Student: The target is an NAD metabolism ATPase/kinase-like protein from Bacteroidota, and what we have may be one domain of it.
Target sequence: MLRIALTGPESTGKTTLAEQLAQHYNTAWVPERARTYLAELGKPYQEKDLLQIARQQMAQEDELARQAKGLLFCDTDLLVMKIWSQVKYGRVNEWILEELEKKRYDHYLLLYPDLPWTPDPQREHPHLREQMFRLYQGELKKLKRPYTIIQGEGEDRLQAAIRAIDRIVAS
The binder is an 85-residue minibinder.
Starting design: QNKNLKFNIKKLKELLKEFKKAEGESTESLSEMLQELYEEFLIVEEEYEESDDEDEDVEEFLEEVMDYMNDATIKIMRKVIKENQ
How does it sit?

Tutor: In the model, the binder lays its second and third helices against the target. From helix 2, binder S31 hydrogen-bonds target Q131, E32 reaches H127, Y38 packs on Q131 and R134, and E45 forms a salt bridge with K141. From helix 3, D67 pairs with target K142, I74 and M77 pack on a greasy patch including V87, M132 and L135, and R78 hydrogen-bonds the backbone of V87. Keep in mind that both the complexes and the verdicts on binding are computed, not measured.

Student: Start with S31->V on helix 2. What happens?

Tutor: S31->V is predicted to be tolerated, no better and no worse, so the starting design remains the current lead. The serine's hydrogen bonds to target Q131 disappear, and the valine packs on H127 and L128 instead. Perhaps the new greasy contact offsets the lost polar one.

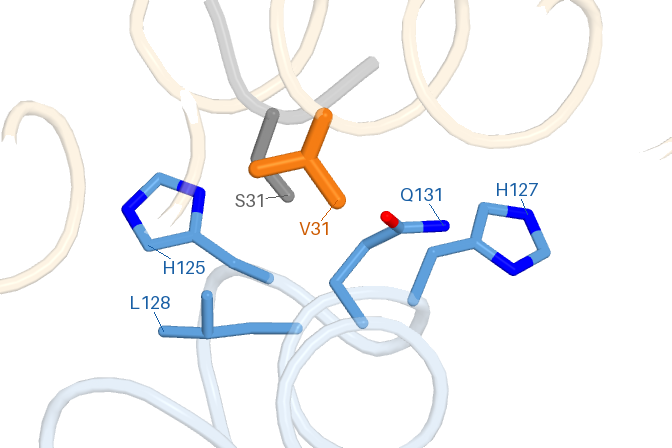
Close-up of S31->V, with the old side chain in gray, the new one in orange and target residues H125, H127, L128 and Q131 in blue. In every panel, a dashed line is a polar contact in that particular model; the text counts only contacts that most of the models share.

Student: The next round joins Y38->F + E45->D + R78->F + I81->D. How does it do?

Tutor: The four mutations together come out behind in the prediction, and the lead stays. F38 and D45 keep their predecessors' target contacts, and D81 gains a salt bridge with target K88. R78, however, gives up its hydrogen bond to the V87 backbone, and F78 only grazes V87 and K88. Phenylalanine has no polar end to replace that bond, which may matter, but the round can't isolate it.

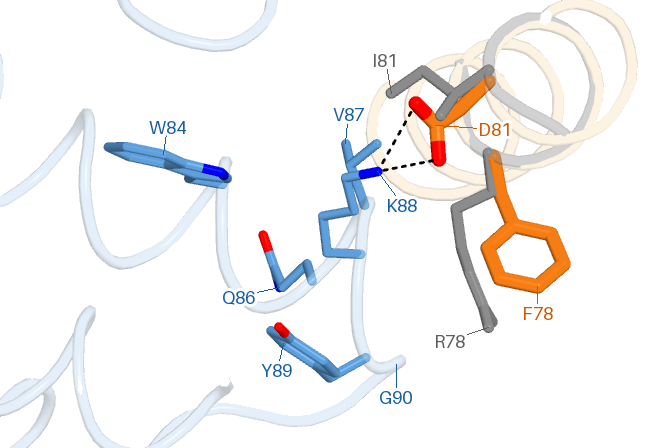
Close-up of R78->F and I81->D near target residues W84, V87, K88 and Y89.

Student: And E28->K + S31->T + L34->P + R78->K?

Tutor: This set is inferior by the score, so nothing carries forward. K28 and P34 lose their predecessors' target contacts, T31 only brushes H125, and K78 still packs on V87 but without the hydrogen bond. Proline tends to disrupt helices, so L34->P is a reasonable suspect, though the blame can't be divided with certainty.

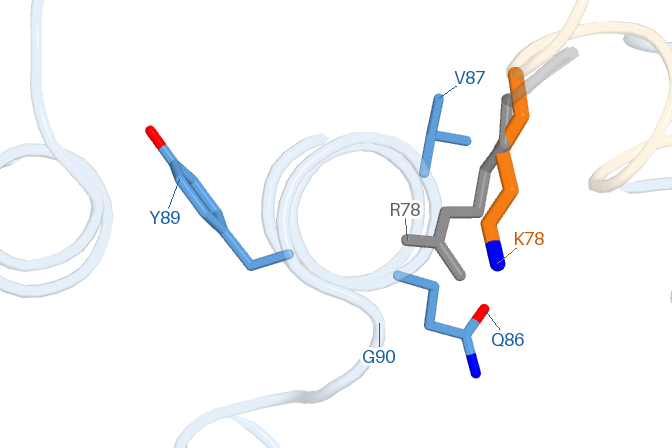
Close-up of R78->K near target residues Q86, V87, Y89 and G90.

Student: What if R78->K comes with I74->V instead?

Tutor: I74->V + R78->K is predicted to bind about as tightly as the current lead, which stays. V74 keeps all of isoleucine's contacts, with target Q86, V87 and L135, while K78 touches V87 and G90 only lightly. The likely reading is that valine is greasy enough for this spot, and that lysine at 78 isn't ruinous in this pairing.

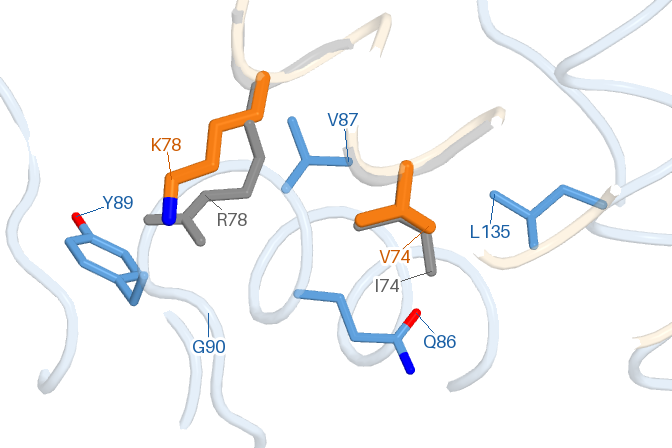
Close-up of I74->V and R78->K near target residues Q86, V87, G90 and L135.

Student: Now E32->V, alone. E32 is on helix 2, facing the target's H127.

Tutor: E32->V makes no real difference in the prediction, and the lead is unchanged. The glutamate's hydrogen bond to target H127 goes, leaving valine in slight contact with the same residue. That bond seems to contribute little by itself.

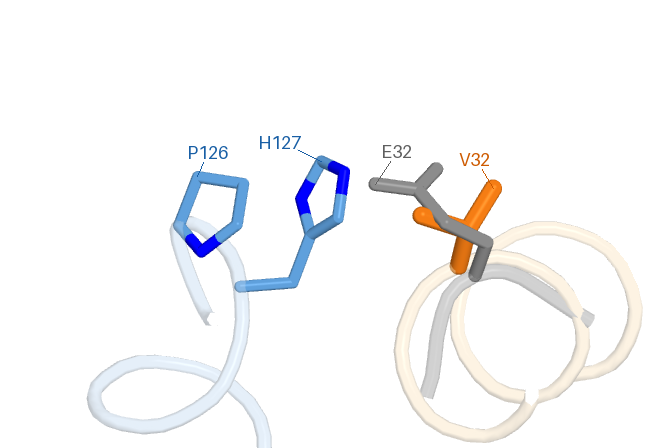
Close-up of E32->V near target residues P126 and H127.

Student: How about E28->D + S31->D + I76->V + R78->A?

Tutor: Together they are predicted to weaken binding, so the lead holds. D28 no longer reaches the target, whereas D31 keeps a backbone hydrogen bond to Q131 and packs on H125 and H127. V76 is as marginal as the isoleucine was. A78 has lost arginine's hydrogen bond and nearly all its contact with V87, probably because alanine is so small, but the mutations were not tested separately.

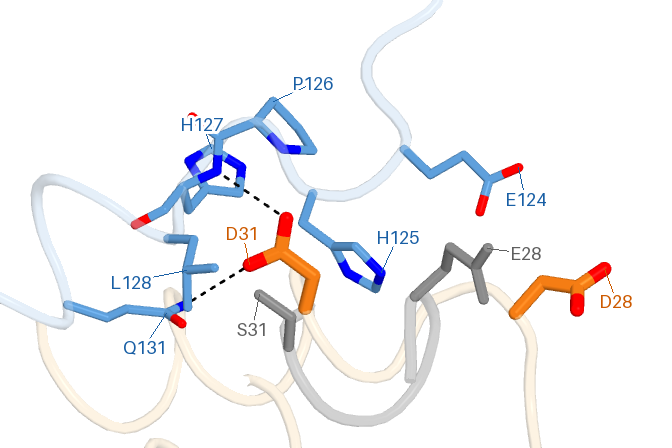
Close-up of E28->D and S31->D near target residues E124, H125, H127 and Q131.

Student: Then T73->I + V80->A, both on helix 3?

Tutor: The pair is predicted to be tolerated, with no change of lead. I73 still packs on target Q131 and L135, trading M132 for R134, while the smaller A80 retains only a light touch on H125. Any cost of the smaller side chain may be offset elsewhere, but the contacts don't settle it.

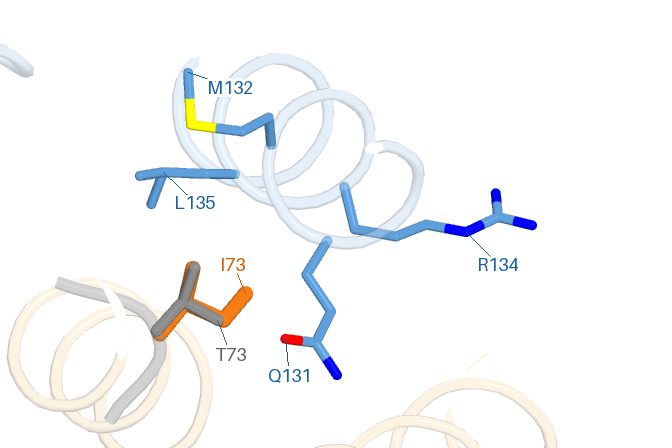
Close-up of T73->I near target residues Q131, M132, R134 and L135.

Student: Next is R78->L by itself.

Tutor: R78->L is predicted to be badly damaging, and the lead stays. Leucine still packs on target V87, so greasy contact alone isn't enough here. What goes missing is the hydrogen bond to V87's backbone. Lysine, tolerated alongside I74->V, at least keeps a polar end; leucine has none, which may explain the gap.

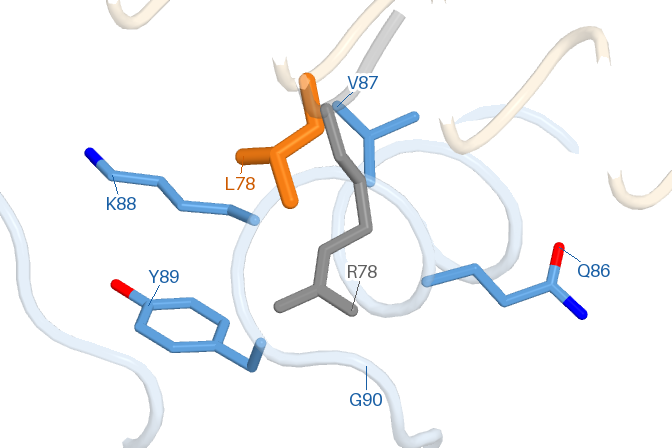
Close-up of R78->L near target residues Q86, V87, K88 and Y89.

Student: And L42->E, on helix 2?

Tutor: L42->E comes out ahead in the prediction and becomes the current lead. The leucine made only slight contact with target R134; the glutamate forms a salt bridge with it. Opposite charges attract, and as this is a single mutation, the gain belongs to it.

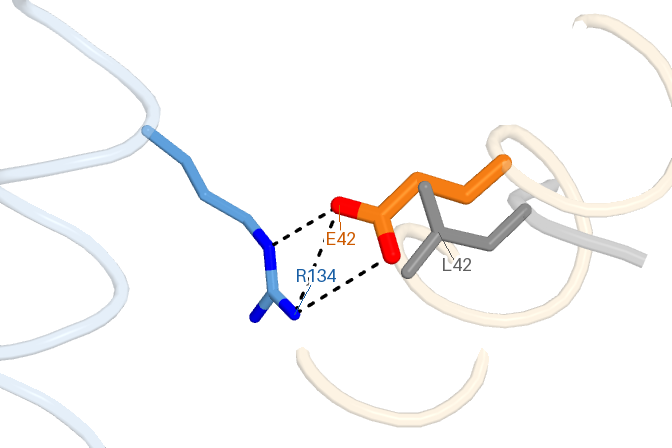
Close-up of L42->E near target residue R134.

Student: On top of that, E28->V + S31->N + D67->G + I74->M?

Tutor: That combination is far inferior by the score, so the lead with E42 stands. V28 loses contact with the target, N31 barely meets Q131, and G67 gives up the salt bridge with K142. M74 still packs on Q86 and L135 but not V87. Losing several polar contacts at once probably hurts, though no single mutation can be held responsible.

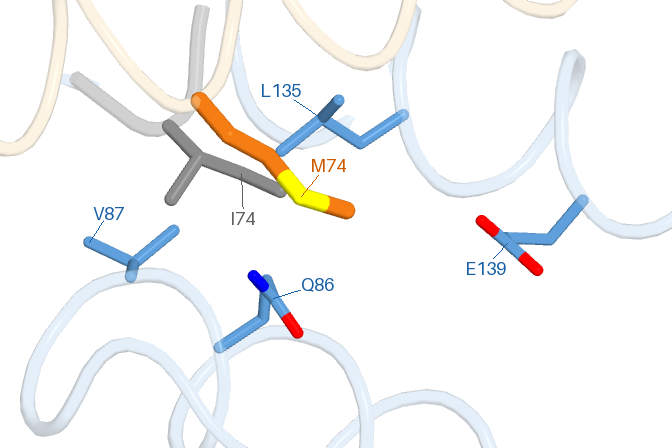
Close-up of I74->M near target residues Q86, V87, L135 and E139.

Student: What about M66->Q + I81->H?

Tutor: The pair is predicted to bind more tightly, and both mutations join the lead. Q66 still packs on target G138 and adds a hydrogen bond to K141. H81 packs on V87 and K88, where isoleucine had only slight contact with V87. Polar side chains plausibly suit this lysine-bearing edge, but the two can't be ranked.

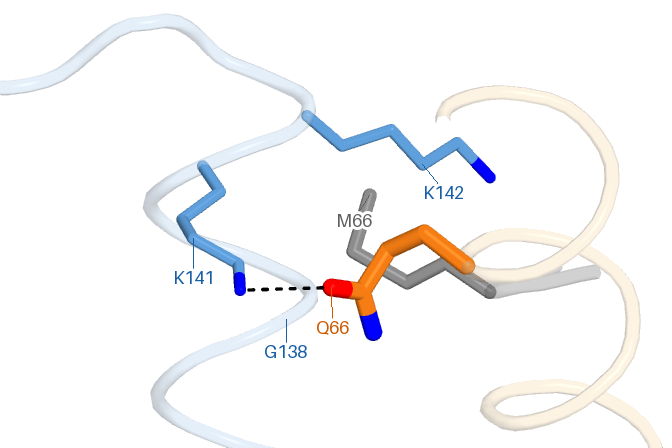
Close-up of M66->Q near target residues G138, K141 and K142.

Student: Back on helix 2, E28->S + E32->D?

Tutor: They are predicted to leave binding roughly where it was, and the lead is kept. S28 makes only light contact with target E124 and H125, but it also removes a negative charge that sat close to E124. D32 keeps the hydrogen bond to H127, as expected from an acid with the same charge.

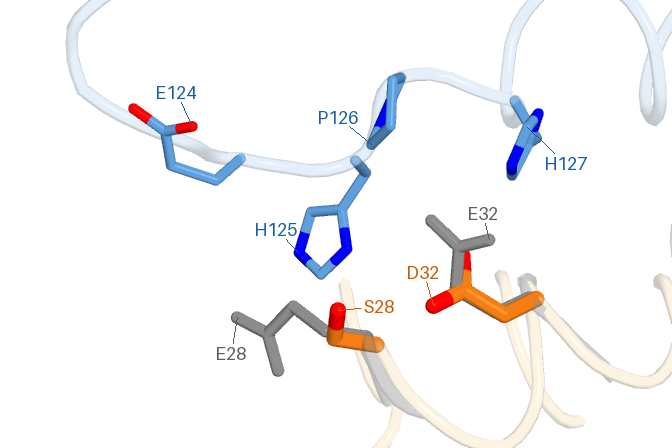
Close-up of E28->S and E32->D near target residues E124, H125 and H127.

Student: And M77->F, in the greasy part of helix 3?

Tutor: M77->F is level with the lead in the prediction, so it isn't carried forward. Methionine packs on target V87 and M132; phenylalanine covers those plus L128 and Q131. The extra contact doesn't translate into a better score, and the contacts don't say why.

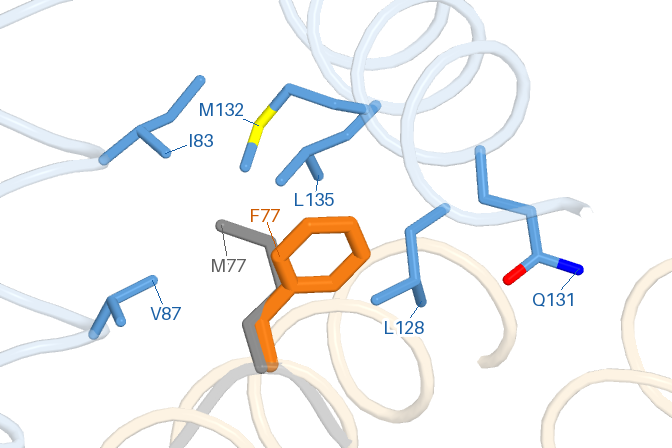
Close-up of M77->F near target residues V87, L128, Q131 and M132.

Student: Suppose M77->F returns with D67->T + I74->V + V80->I?

Tutor: As a group, these four are predicted to be advantageous, and all become part of the current lead. F77 again spreads over V87, L128, Q131 and M132, V74 holds Q86 and L135, and I80 keeps H125 and L128. T67 gives up the salt bridge with K142, so that bond is evidently dispensable here. Well-filled greasy contacts may help, but M77->F was neutral alone, so the gain needs its partners or comes from them.

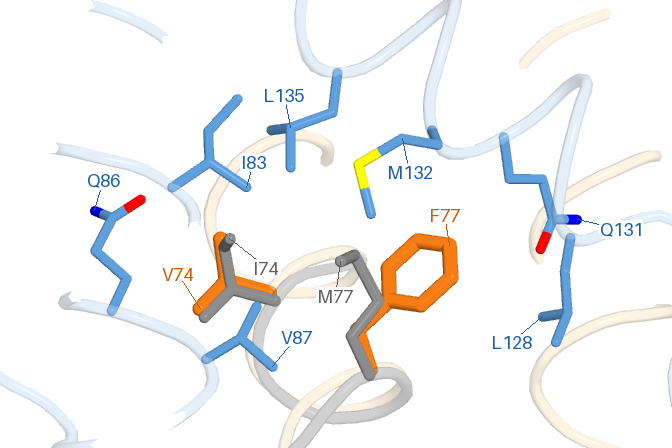
Close-up of M77->F and I74->V near target residues Q86, V87, L128, M132 and L135.

Student: With that lead, E28->Q + L34->Y + E63->L + F77->L?

Tutor: The set is predicted to bind much more weakly, and the lead stays. Q28 barely reaches E124, Y34 still packs on Q131, and L77 loses only Q131 from phenylalanine's contacts. L63 gives up a salt bridge with target K144, a loss of charge pairing that could contribute. The round leaves the shares unresolved.

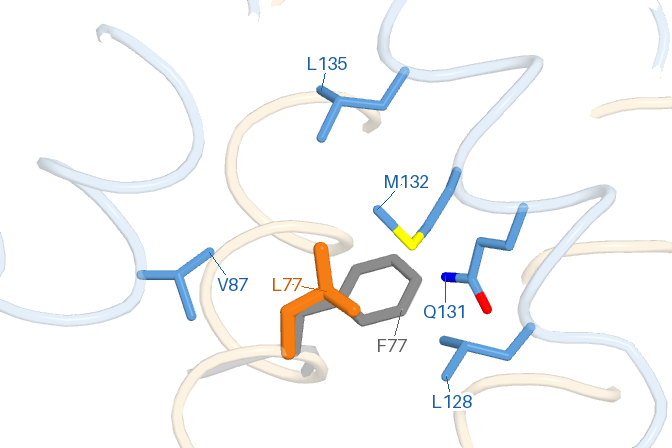
Close-up of F77->L near target residues V87, L128, Q131 and M132.

Student: R78->Y, then, as a single mutation?

Tutor: R78->Y is predicted to be tolerated, without improving on the lead. Arginine's hydrogen bonds to the backbones of target V87 and K88 are gone, yet tyrosine packs on K88, Y89 and G90. Its large ring, with a polar end, may make up for them.

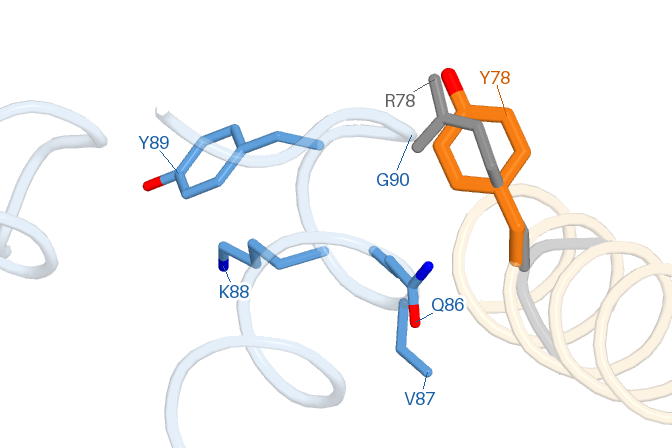
Close-up of R78->Y near target residues V87, K88, Y89 and G90.

Student: And E32->F + E63->L + F77->Y + R78->L?

Tutor: This group falls far behind in the prediction, and the lead is retained. F32 packs on P126 and H127, and Y77 gains a hydrogen bond to L128's backbone, but L63 loses the salt bridge with K144 and L78 the backbone hydrogen bonds. R78->L was badly damaging alone in the starting design, so it is a likely contributor, not a proven sole cause.

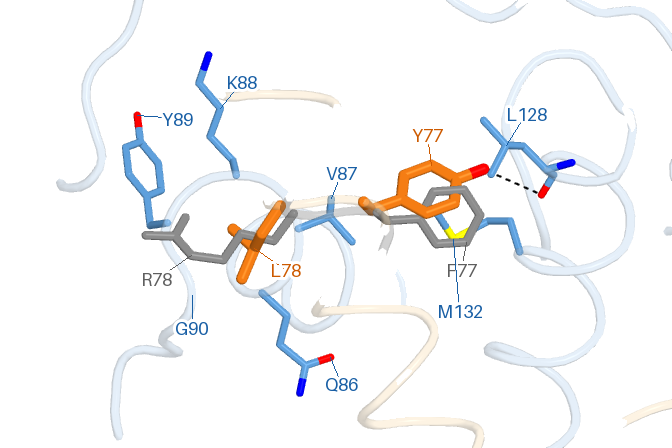
Close-up of R78->L and F77->Y near target residues V87, K88, G90, L128 and M132.

Student: What does E45->D + F77->E do?

Tutor: E45->D + F77->E is predicted to be severely damaging, so the lead is untouched. D45 keeps the salt bridge with target K141, whereas E77 loses contact with L128 and Q131. Placing a charge against a greasy patch is the likelier problem, though the two weren't separated.

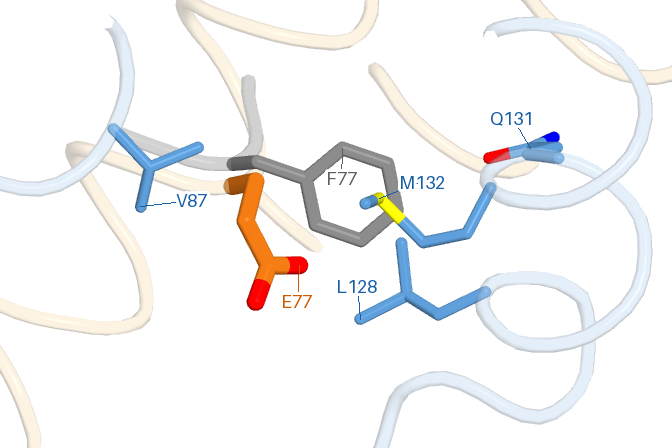
Close-up of F77->E near target residues V87, L128, Q131 and M132.

Student: So which design is best overall?

Tutor: The lead formed by L42->E, then M66->Q + I81->H, then D67->T + I74->V + M77->F + V80->I. It is far superior to the starting design by the score, and its modeled interface is confident.
Final design: QNKNLKFNIKKLKELLKEFKKAEGESTESLSEMLQELYEEFEIVEEEYEESDDEDEDVEEFLEEVQTYMNDATVKIFRKIHKENQ

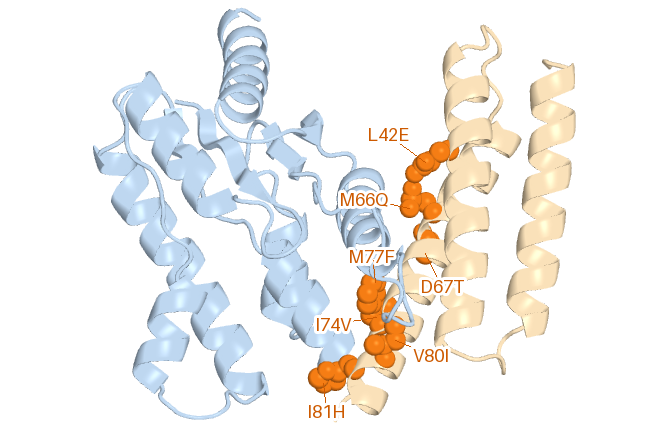
The whole final complex, with the target in pale blue, the binder in pale orange and the side chains that differ from the start as orange spheres.

Student: What does this target want from a binder?

Tutor: The predictions favor a greasy core on helix 3, ringed by polar and charged contacts. At 77, facing target V87, L128 and M132, they favor phenylalanine or methionine; leucine, tyrosine and glutamate appear only in sets that lose badly. At 74, valine or isoleucine fits beside Q86 and L135. Position 78 needs a side chain with reach and a polar end: arginine, with lysine and tyrosine tolerated, but not leucine.

Around that core, acids suit the target's basic residues. E42 facing R134 has the clearest support; E45 facing K141 and E63 facing K144 look worth keeping, though their replacements were never tested alone. Q66 and H81 suit the edge near K141 and K88, on the evidence of a paired gain. Positions 28, 31 and 32 are more forgiving, since some substitutions there cost nothing. The predictions advise against proline at 34 and glycine at 67, with the caveat that each was seen only in a losing group.